Mutating a minibinder against an IPExxxVDY family protein

The surface covered by this binder is assembled from distant parts of the target's chain: the N-terminal stretch with its short helix, the C-terminal end, and several strand and loop residues from in between. The target is an IPExxxVDY family protein from Bacteroidota, possibly a single domain of it, and the binder is a helical minibinder of 68 residues.

Target sequence: MSNHFTLEELELEYPIIYGVSTPLRHIKLGFEIECHPDFLVEFHEDIESYVGKSAHTSFLITYLEDKTQLLVIRNKGTKSLFYPRYKKVDYLLCAIGEDELNPEIIKIITKLKGISICFALDKPQQKEILNFSQLQ

Starting binder: MSRQEERRERYLRGLAALRAYARQNGISTAEVDEIEALADRDHFKFLRLAFILLKRWAENEGFRRFLQ

In silico complex, binder last:
Amino acid sequence: MSNHFTLEELELEYPIIYGVSTPLRHIKLGFEIECHPDFLVEFHEDIESYVGKSAHTSFLITYLEDKTQLLVIRNKGTKSLFYPRYKKVDYLLCAIGEDELNPEIIKIITKLKGISICFALDKPQQKEILNFSQLQ
Amino acid sequence: MSRQEERRERYLRGLAALRAYARQNGISTAEVDEIEALADRDHFKFLRLAFILLKRWAENEGFRRFLQ
């Protein structure tokens, strides 16, 4: 009965998104996060932006206390920004599969060595939302 | 059911519909088969690639009619 697929089932959703400003390169950022005992950092292949087909470096972090997963994506890719509205943000933290994010996660990340600021980003609009809808 | 589990089920149904359409119209199922194989091996990659493929085919008039 419920085996049918409809186009409405491709409705655009997006994760909770935070922006990180830091001079750290992605490898060093991953190292600093993994040095904190509450996080596990794992390799993730590059993410291609939906519209621009830009390749973006990424890695996965897990907050071990509640198993929350965040995909960390470099905003500058090979061809374009992943989130053009926030061009000064260096990395995007995308909380996968969560309706709410434990604020302790952001508090810890903000206090890591080399992090300038970490803040919640506005809802993506128009074609930008497709970059994030693929991450669900 | 979690948000990710709902999405997995939704995309598996979408891939099954796309496979049926492809077979009916003489279109290769290789891409569908490759993505479906990821469902148990690489959850994030499965969700991402399934979404991209289904969104692309959602623009195809033949497939849209097939779904009705």

Every structure here is a prediction, and every statement about binding is inferred from those structures, with nothing measured. Each trial makes one mutation in the template, meaning the best design so far, and is compared with it. Mutated positions always belong to the binder.

Trial 1. The first mutation is L to N at position 47, in helix 3. The starting design cannot be placed reliably on the target, so the leucine has no known partners. The result is a predicted gain, and N47 enters the template. The asparagine only grazes the target's last residue, Q136. A small polar amide may suit this chain end better than a hydrophobic group, though so light a contact explains little.

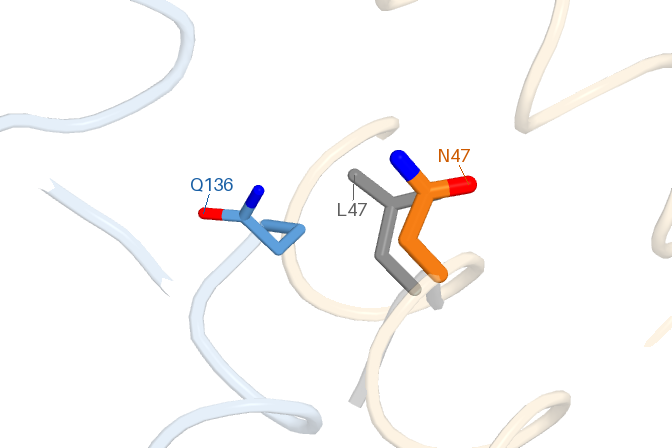
L to N at position 47 near the target's Q136, with the old side chain gray, the new one orange and target residues blue, as in all the close-ups. The close-ups each come from a single predicted structure, whose polar contacts are dashed; a bond that most other predictions lack is treated as absent in the text.

Trial 2. Further along helix 3, K becomes I at position 55. The lysine lies against the target's Y50 and L130. This mutation is predicted to destabilize the complex, and the template stays as it is. The variant has no dependable placement on the target. Lysine offers a long, flexible hydrocarbon stem, and isoleucine, which is shorter and branches next to the backbone, may fit the same space poorly.

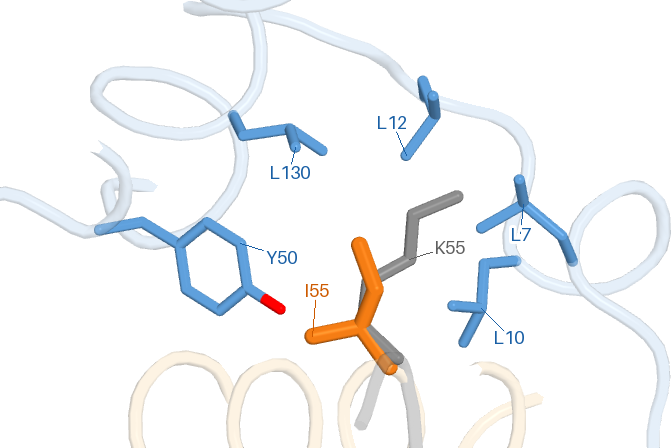
K to I at position 55, with the target's L7, L10, L12, Y50 and L130.

Trial 3. The same lysine, resting on the target's Y50 and L130, now changes from K to M at position 55. Methionine is predicted to stabilize the complex and is carried forward. It keeps both neighbors and also reaches the target's L10. Elsewhere, binder R10 gains contact and a salt bridge with target E11, and binder N47 hydrogen-bonds to the backbone of target Q136. Methionine probably suits this leucine-rich patch because it keeps lysine's unbranched shape without the charge.

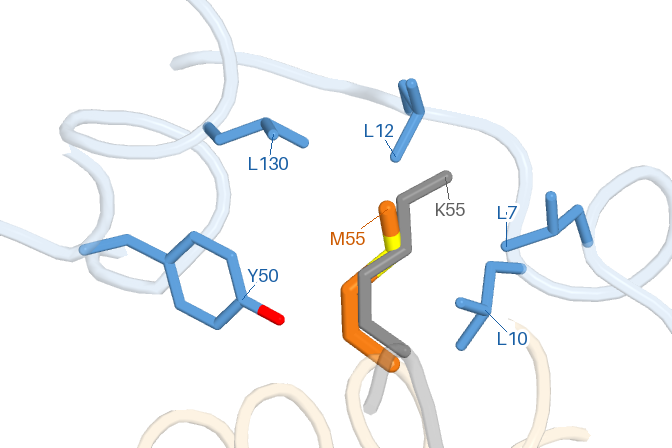
K to M at position 55, with the target's L7, L10, L12, Y50 and L130.

Trial 4. Next is F to L at position 44, in helix 3, where the phenylalanine nestles among the target's H44, L71, I96 and L135. A large predicted loss follows, so F44 stays. The model no longer settles on a binding arrangement. Leucine is also hydrophobic, but it is smaller and lacks a flat ring, so it likely leaves this largely nonpolar site underfilled.

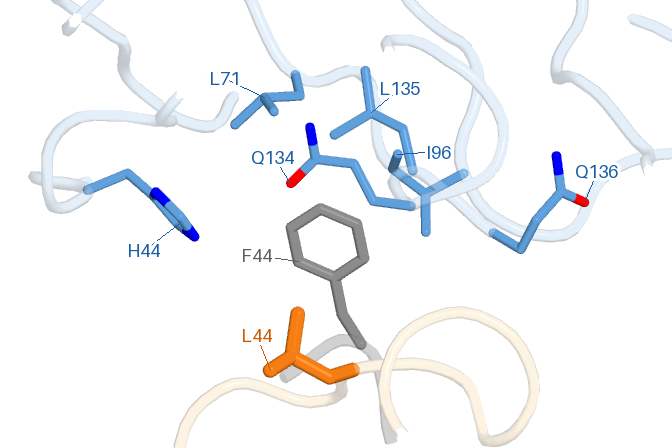
F to L at position 44, overlaid on the template's pose, with the target's H44, L71, I96 and L135.

Trial 5. The mutation is I to T at position 52, a helix 3 residue in contact with the target's Y50 and Q134. It is predicted to destabilize the complex severely and is dropped. Threonine still meets Y50 but no longer Q134. It keeps isoleucine's branching while being smaller and more polar, so it may lack the particular nonpolar shape that fits beside the tyrosine ring.

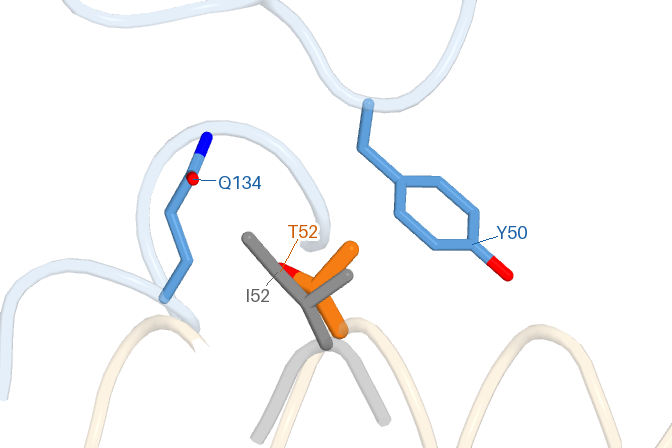
I to T at position 52, with the target's Y50 and Q134.

Trial 6. Near the end of helix 3, A becomes L at position 58. The alanine only skims the target's L7 and L10. The prediction is a gain, and L58 joins the template. Leucine presses against the target's T6, L7 and L10. Helix 1 also adds contacts: binder R10 hydrogen-bonds to the backbone of target L10, binder Y11 meets that same leucine, and binder A20 meets target N3, although binder R7 loses a hydrogen bond to target Q136. The larger hydrophobic side chain probably fills space that a methyl group leaves open.

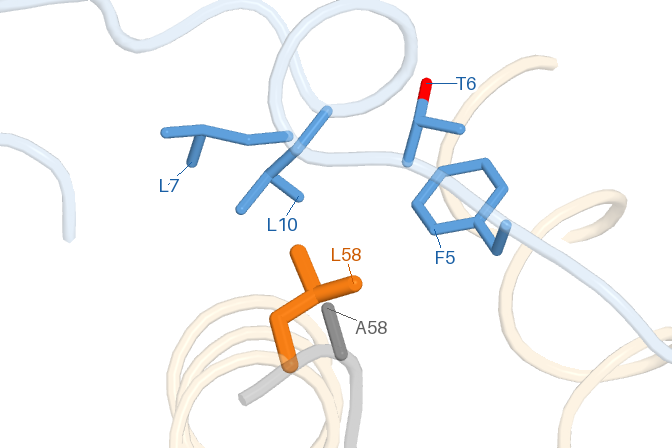
A to L at position 58, with the target's F5, T6, L7 and L10.

Trial 7. At the start of helix 1, R changes to K at position 3. The arginine forms a salt bridge with the target's D99. Predicted binding is essentially unchanged, and the template keeps its arginine. Lysine preserves the salt bridge and lies against D99, while other contacts come and go around the interface. A positive charge seems to be what counts here, and either side chain supplies it.

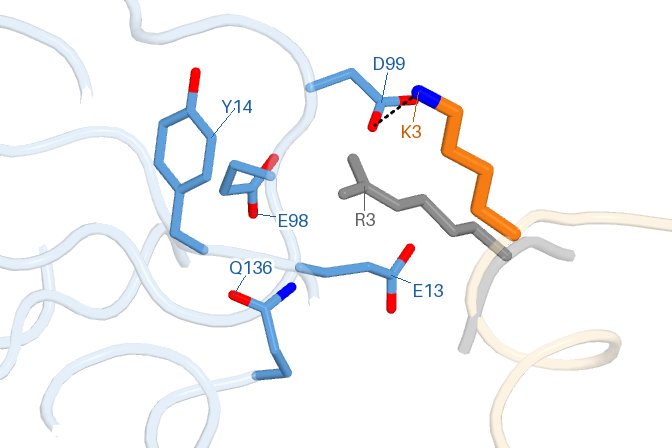
R to K at position 3, with the target's E13, Y14, E98, D99 and Q136.

Trial 8. This trial takes K to I at position 45, in helix 3, where the lysine has just a glancing contact with the target's E45. The predicted loss is large, and K45 remains. No trustworthy binding arrangement emerges for the variant. The lysine's slight contact does not account for such an effect. Losing a positive charge near the glutamate may contribute, as may putting a branched hydrophobic residue in a polar setting.

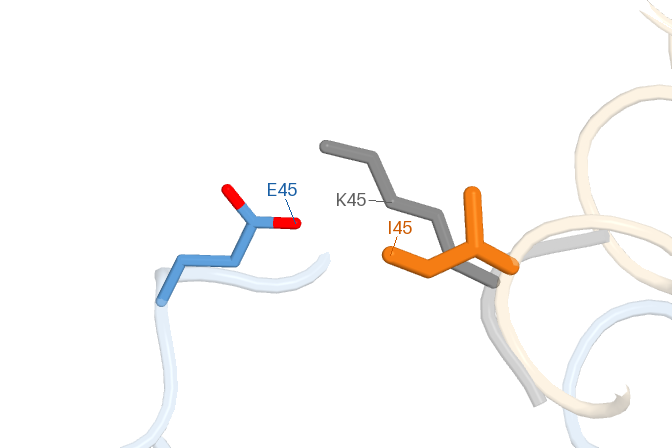
K to I at position 45, with the target's E45.

Trial 9. In helix 3, W becomes M at position 57. The tryptophan leans on the target's H4 and F5. Methionine is predicted to destabilize the complex greatly and is not kept. It makes no lasting contact with the target. Binder R13 gains a salt bridge to target E9, but binder Q4 leaves target G97, and binder R10 loses its backbone hydrogen bond to target L10 and its packing against target E11. Removing the aromatic ring may be the cause, though these contacts do not establish how.

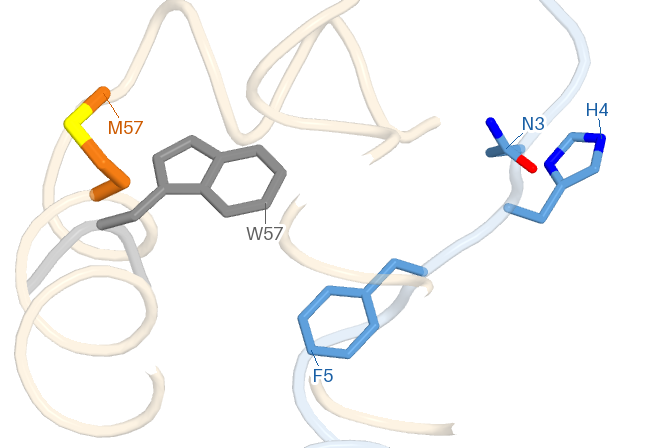
W to M at position 57, with the target's N3, H4 and F5.

Trial 10. Now L changes to R at position 58, replacing the leucine that covers the target's T6, L7 and L10. This brings a predicted loss, so leucine stays. Of those partners, arginine retains only L10. Binder R10 also gives up its hydrogen bond to target L10 and its salt bridge to target E11, while binder R13 picks up target F5 and E9. Together with trial 6, this suggests that the site favors nonpolar bulk, which a long charged side chain supplies poorly.

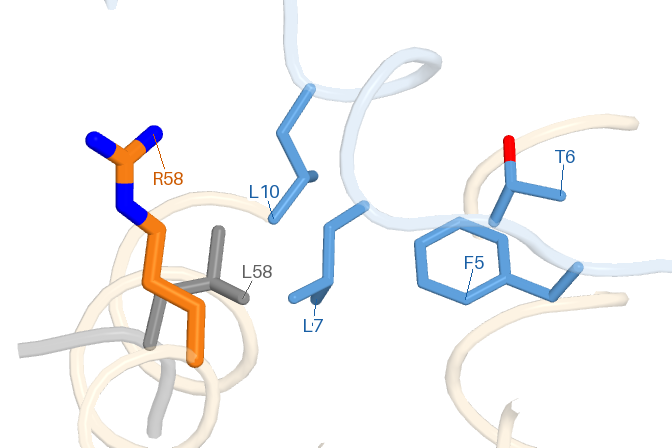
L to R at position 58, with the target's F5, T6, L7 and L10.

Trial 11. The tryptophan beside the target's H4 and F5 is mutated again, this time W to Y at position 57. The predicted effect is about neutral, and W57 remains in the template. Like methionine, tyrosine has no persistent target contact, and the Q4 contact and R10 hydrogen bond that the binder loses in trial 9 disappear here too. The contacts therefore do not explain why the two variants differ. An aromatic ring may help in another way, perhaps by supporting the binder's own fold.

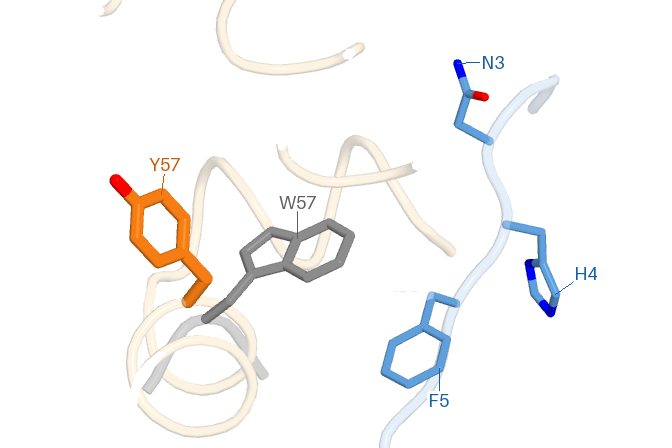
W to Y at position 57, with the target's N3, H4 and F5.

Trial 12. The mutation is L to M at position 54, where helix 3 meets the target's F5 and L10. It is predicted to destabilize the complex and is set aside. Methionine touches the same residues, and binder L58 now reaches target F5 as well. However, hydrogen bonds vanish between binder R10 and target L10 and between binder Q24 and target N3. Leucine's more compact shape may hold the target's N-terminal stretch in better register with helix 1.

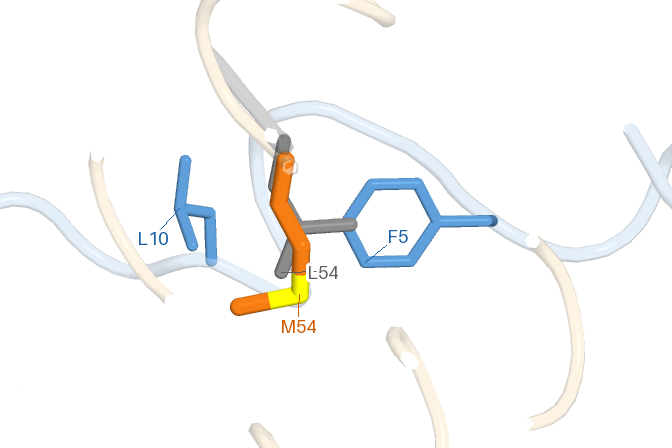
L to M at position 54, with the target's F5 and L10.

Trial 13. At the far end of helix 1, Q becomes R at position 24. The glutamine sits against the target's N3 and hydrogen-bonds to it. The outcome is a large predicted loss, leaving Q24 in place. Arginine merely brushes N3, and binder W57 loses touch with target H4. Glutamine's amide can both donate and accept hydrogen bonds, whereas the longer arginine side chain only donates, which may make it a poor partner for this asparagine.

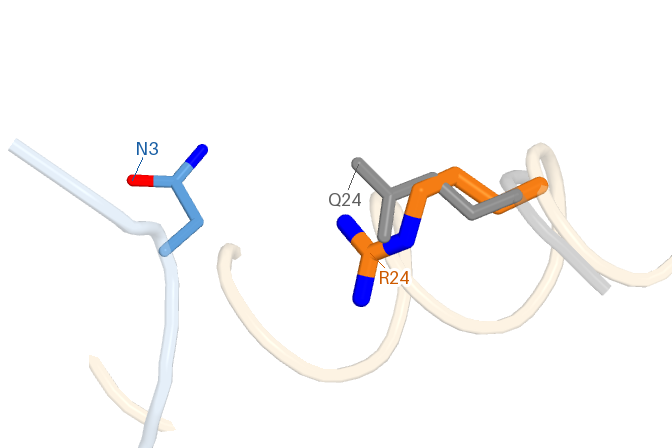
Q to R at position 24, with the target's N3.

Trial 14. In the middle of helix 3, F changes to Y at position 51. The phenylalanine is surrounded by the target's L10, L12, L130, S133 and Q134. Tyrosine is predicted to destabilize the complex strongly, and the template is unchanged. The new ring keeps these neighbors except L130. Despite some added contacts elsewhere, binder A20 and Q24 lose their hold on target N3, and binder I52 parts from target Y50. The leucine-lined site probably has neither room nor a good partner for the extra hydroxyl.

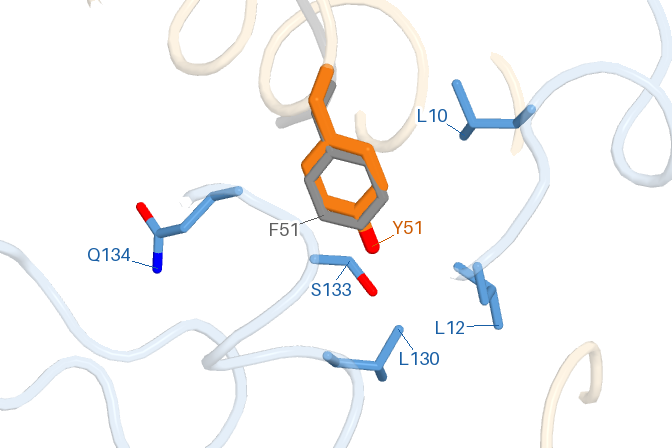
F to Y at position 51, with the target's L10, L12, L130, S133 and Q134.

Trial 15. The mutation is E to H at position 59, a helix 3 glutamate that lies against the target's Y50 and hydrogen-bonds to it. Predicted binding falls sharply, so E59 is retained. The variant's position on the target becomes uncertain. A carboxylate is a good acceptor for a tyrosine hydroxyl, and the shorter, mostly neutral histidine may be unable to reproduce that interaction.

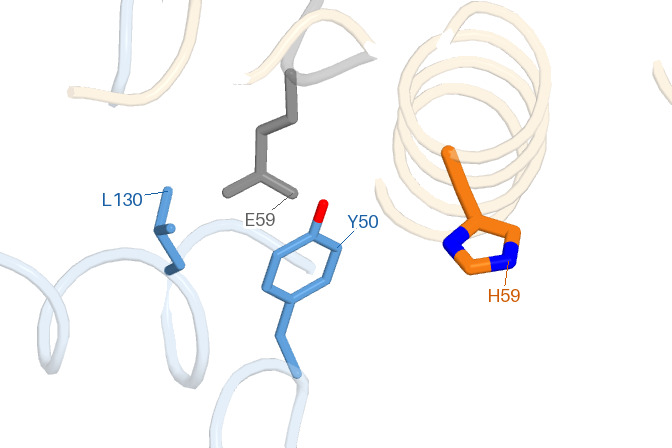
E to H at position 59, overlaid on the template's pose, with the target's Y50 and L130.

Trial 16. Back in helix 1, A becomes I at position 17, where the alanine contacts the target's N3. There is a predicted loss, and alanine stays. Isoleucine still touches N3, but binder A20 no longer does. Binder R10 loses its hydrogen bond to target L10 and its salt bridge to target E13, while binder R13 gains a salt bridge to target E9. The extra bulk may keep the target's N-terminal stretch from lying close along the helix.

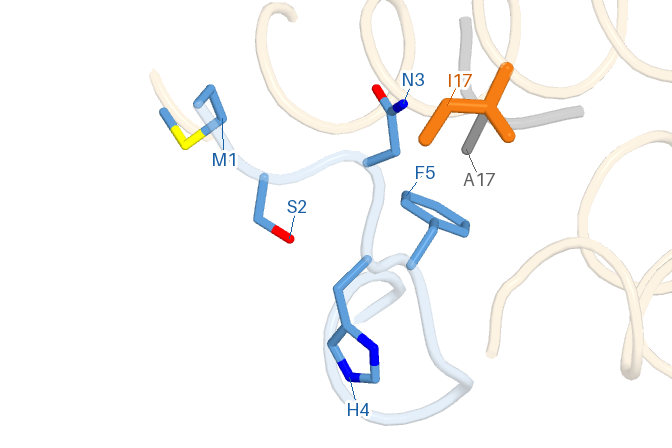
A to I at position 17, with the target's M1, S2, N3, H4 and F5.

Trial 17. Also in helix 1, A changes to H at position 22. The alanine has no regular contact with the target. The mutation yields a predicted gain, and H22 becomes part of the template. Histidine stays clear of the target too, and the only added contact is a distant one, between binder N47 and target Q136. The contacts do not explain the gain, which may arise indirectly through the binder's own structure.

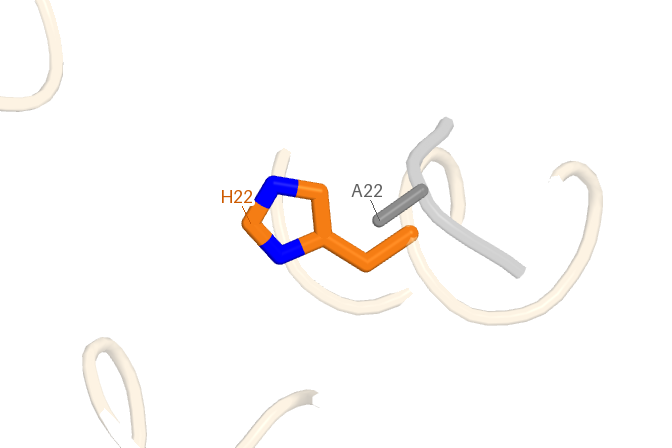
A to H at position 22, with no target residue near enough to be drawn.

Trial 18. This trial makes I to L at position 52. In the current template, the isoleucine rests against the target's Y50. The swap is predicted to destabilize the complex substantially and is discarded. Leucine contacts both Y50 and Q134, but binder F51 loses target L130, binder W57 loses target H4, and binder L58 loses target L10. Moving the branch point may shift how helix 3 sits. Considered alongside threonine, this suggests that isoleucine's exact shape matters more than reaching Q134.

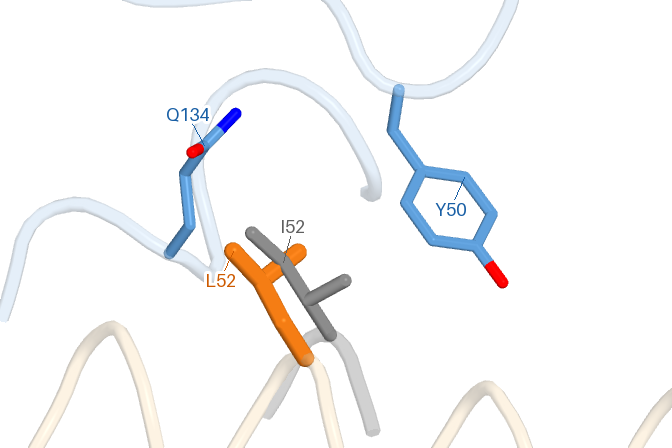
I to L at position 52, with the target's Y50 and Q134.

Trial 19. The mutation is M to I at position 55, where the methionine now spans the target's L7, L10, Y50 and L130. A large predicted loss results, and M55 stays. Isoleucine keeps L10, Y50 and L130 but falls short of L7. Binder I52 gains target Q134, while binder F44, N47 and F51 lose contact with target H44, Q136 and L130, respectively. Isoleucine thus fares worse than both lysine and methionine here, which points to a need for unbranched reach as well as hydrophobicity.

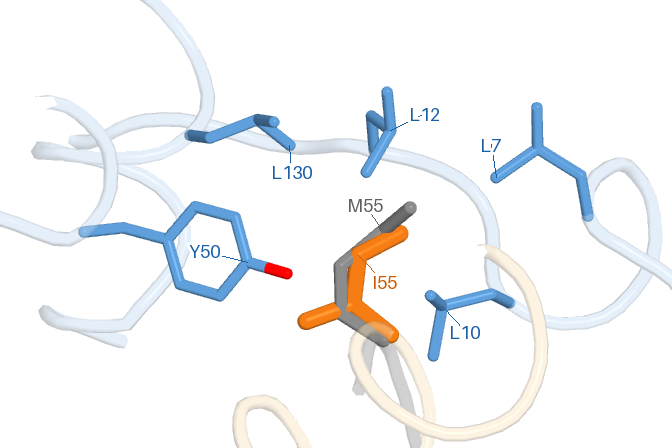
M to I at position 55, with the target's L7, L10, L12, Y50 and L130.

The best design overall is the template from trial 17. It carries L to N at position 47, K to M at position 55, A to L at position 58 and A to H at position 22. It shows a large predicted gain over the start, and its interface is modelled with confidence.

Final binder: MSRQEERRERYLRGLAALRAYHRQNGISTAEVDEIEALADRDHFKFNRLAFILLMRWLENEGFRRFLQ

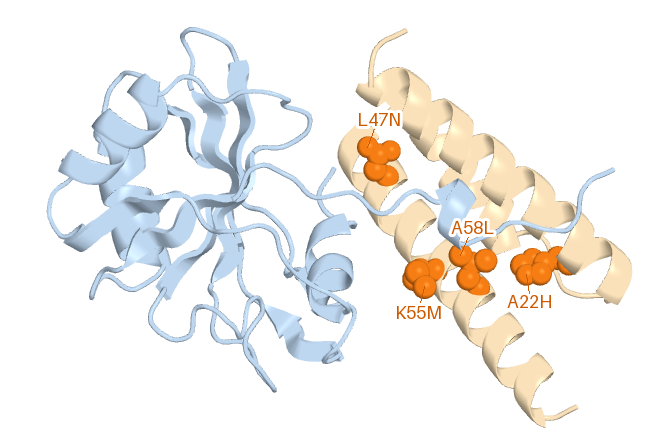
The whole final complex, with the target pale blue, the binder pale orange and the side chains that differ from the start as orange spheres.

Against this target, the predictions favor a closely fitted hydrophobic face on binder helix 3. They favor phenylalanine at position 44 for the target's H44, L71, I96 and L135, and again at position 51 for its L10, L12 and L130. Position 55 does best with long, unbranched methionine, position 52 with isoleucine beside target Y50, and positions 54 and 58 with leucine against the target's N-terminal stretch. Position 57 appears to need an aromatic ring, either tryptophan or tyrosine.

Around that face, the predictions favor matched polar partners: binder E59 for target Y50, Q24 for target N3, N47 for target Q136, K45 near target E45, and arginine or lysine at position 3 for target D99. Alanine is preferred to isoleucine at position 17, and histidine to alanine at 22, the latter for unclear reasons. Binder R7, R10 and R48 form modelled salt bridges with target glutamates, although no trial tests them directly.

The changes that the predictions disfavor are added charge or a hydroxyl among the target's leucines, a smaller side chain at position 44, branching at position 55, and replacement of the hydrogen-bonding residues at 24 and 59. Even swaps between similar hydrophobic residues, as at positions 52 and 54, bring predicted losses, so the shape of each side chain deserves as much attention as its chemistry.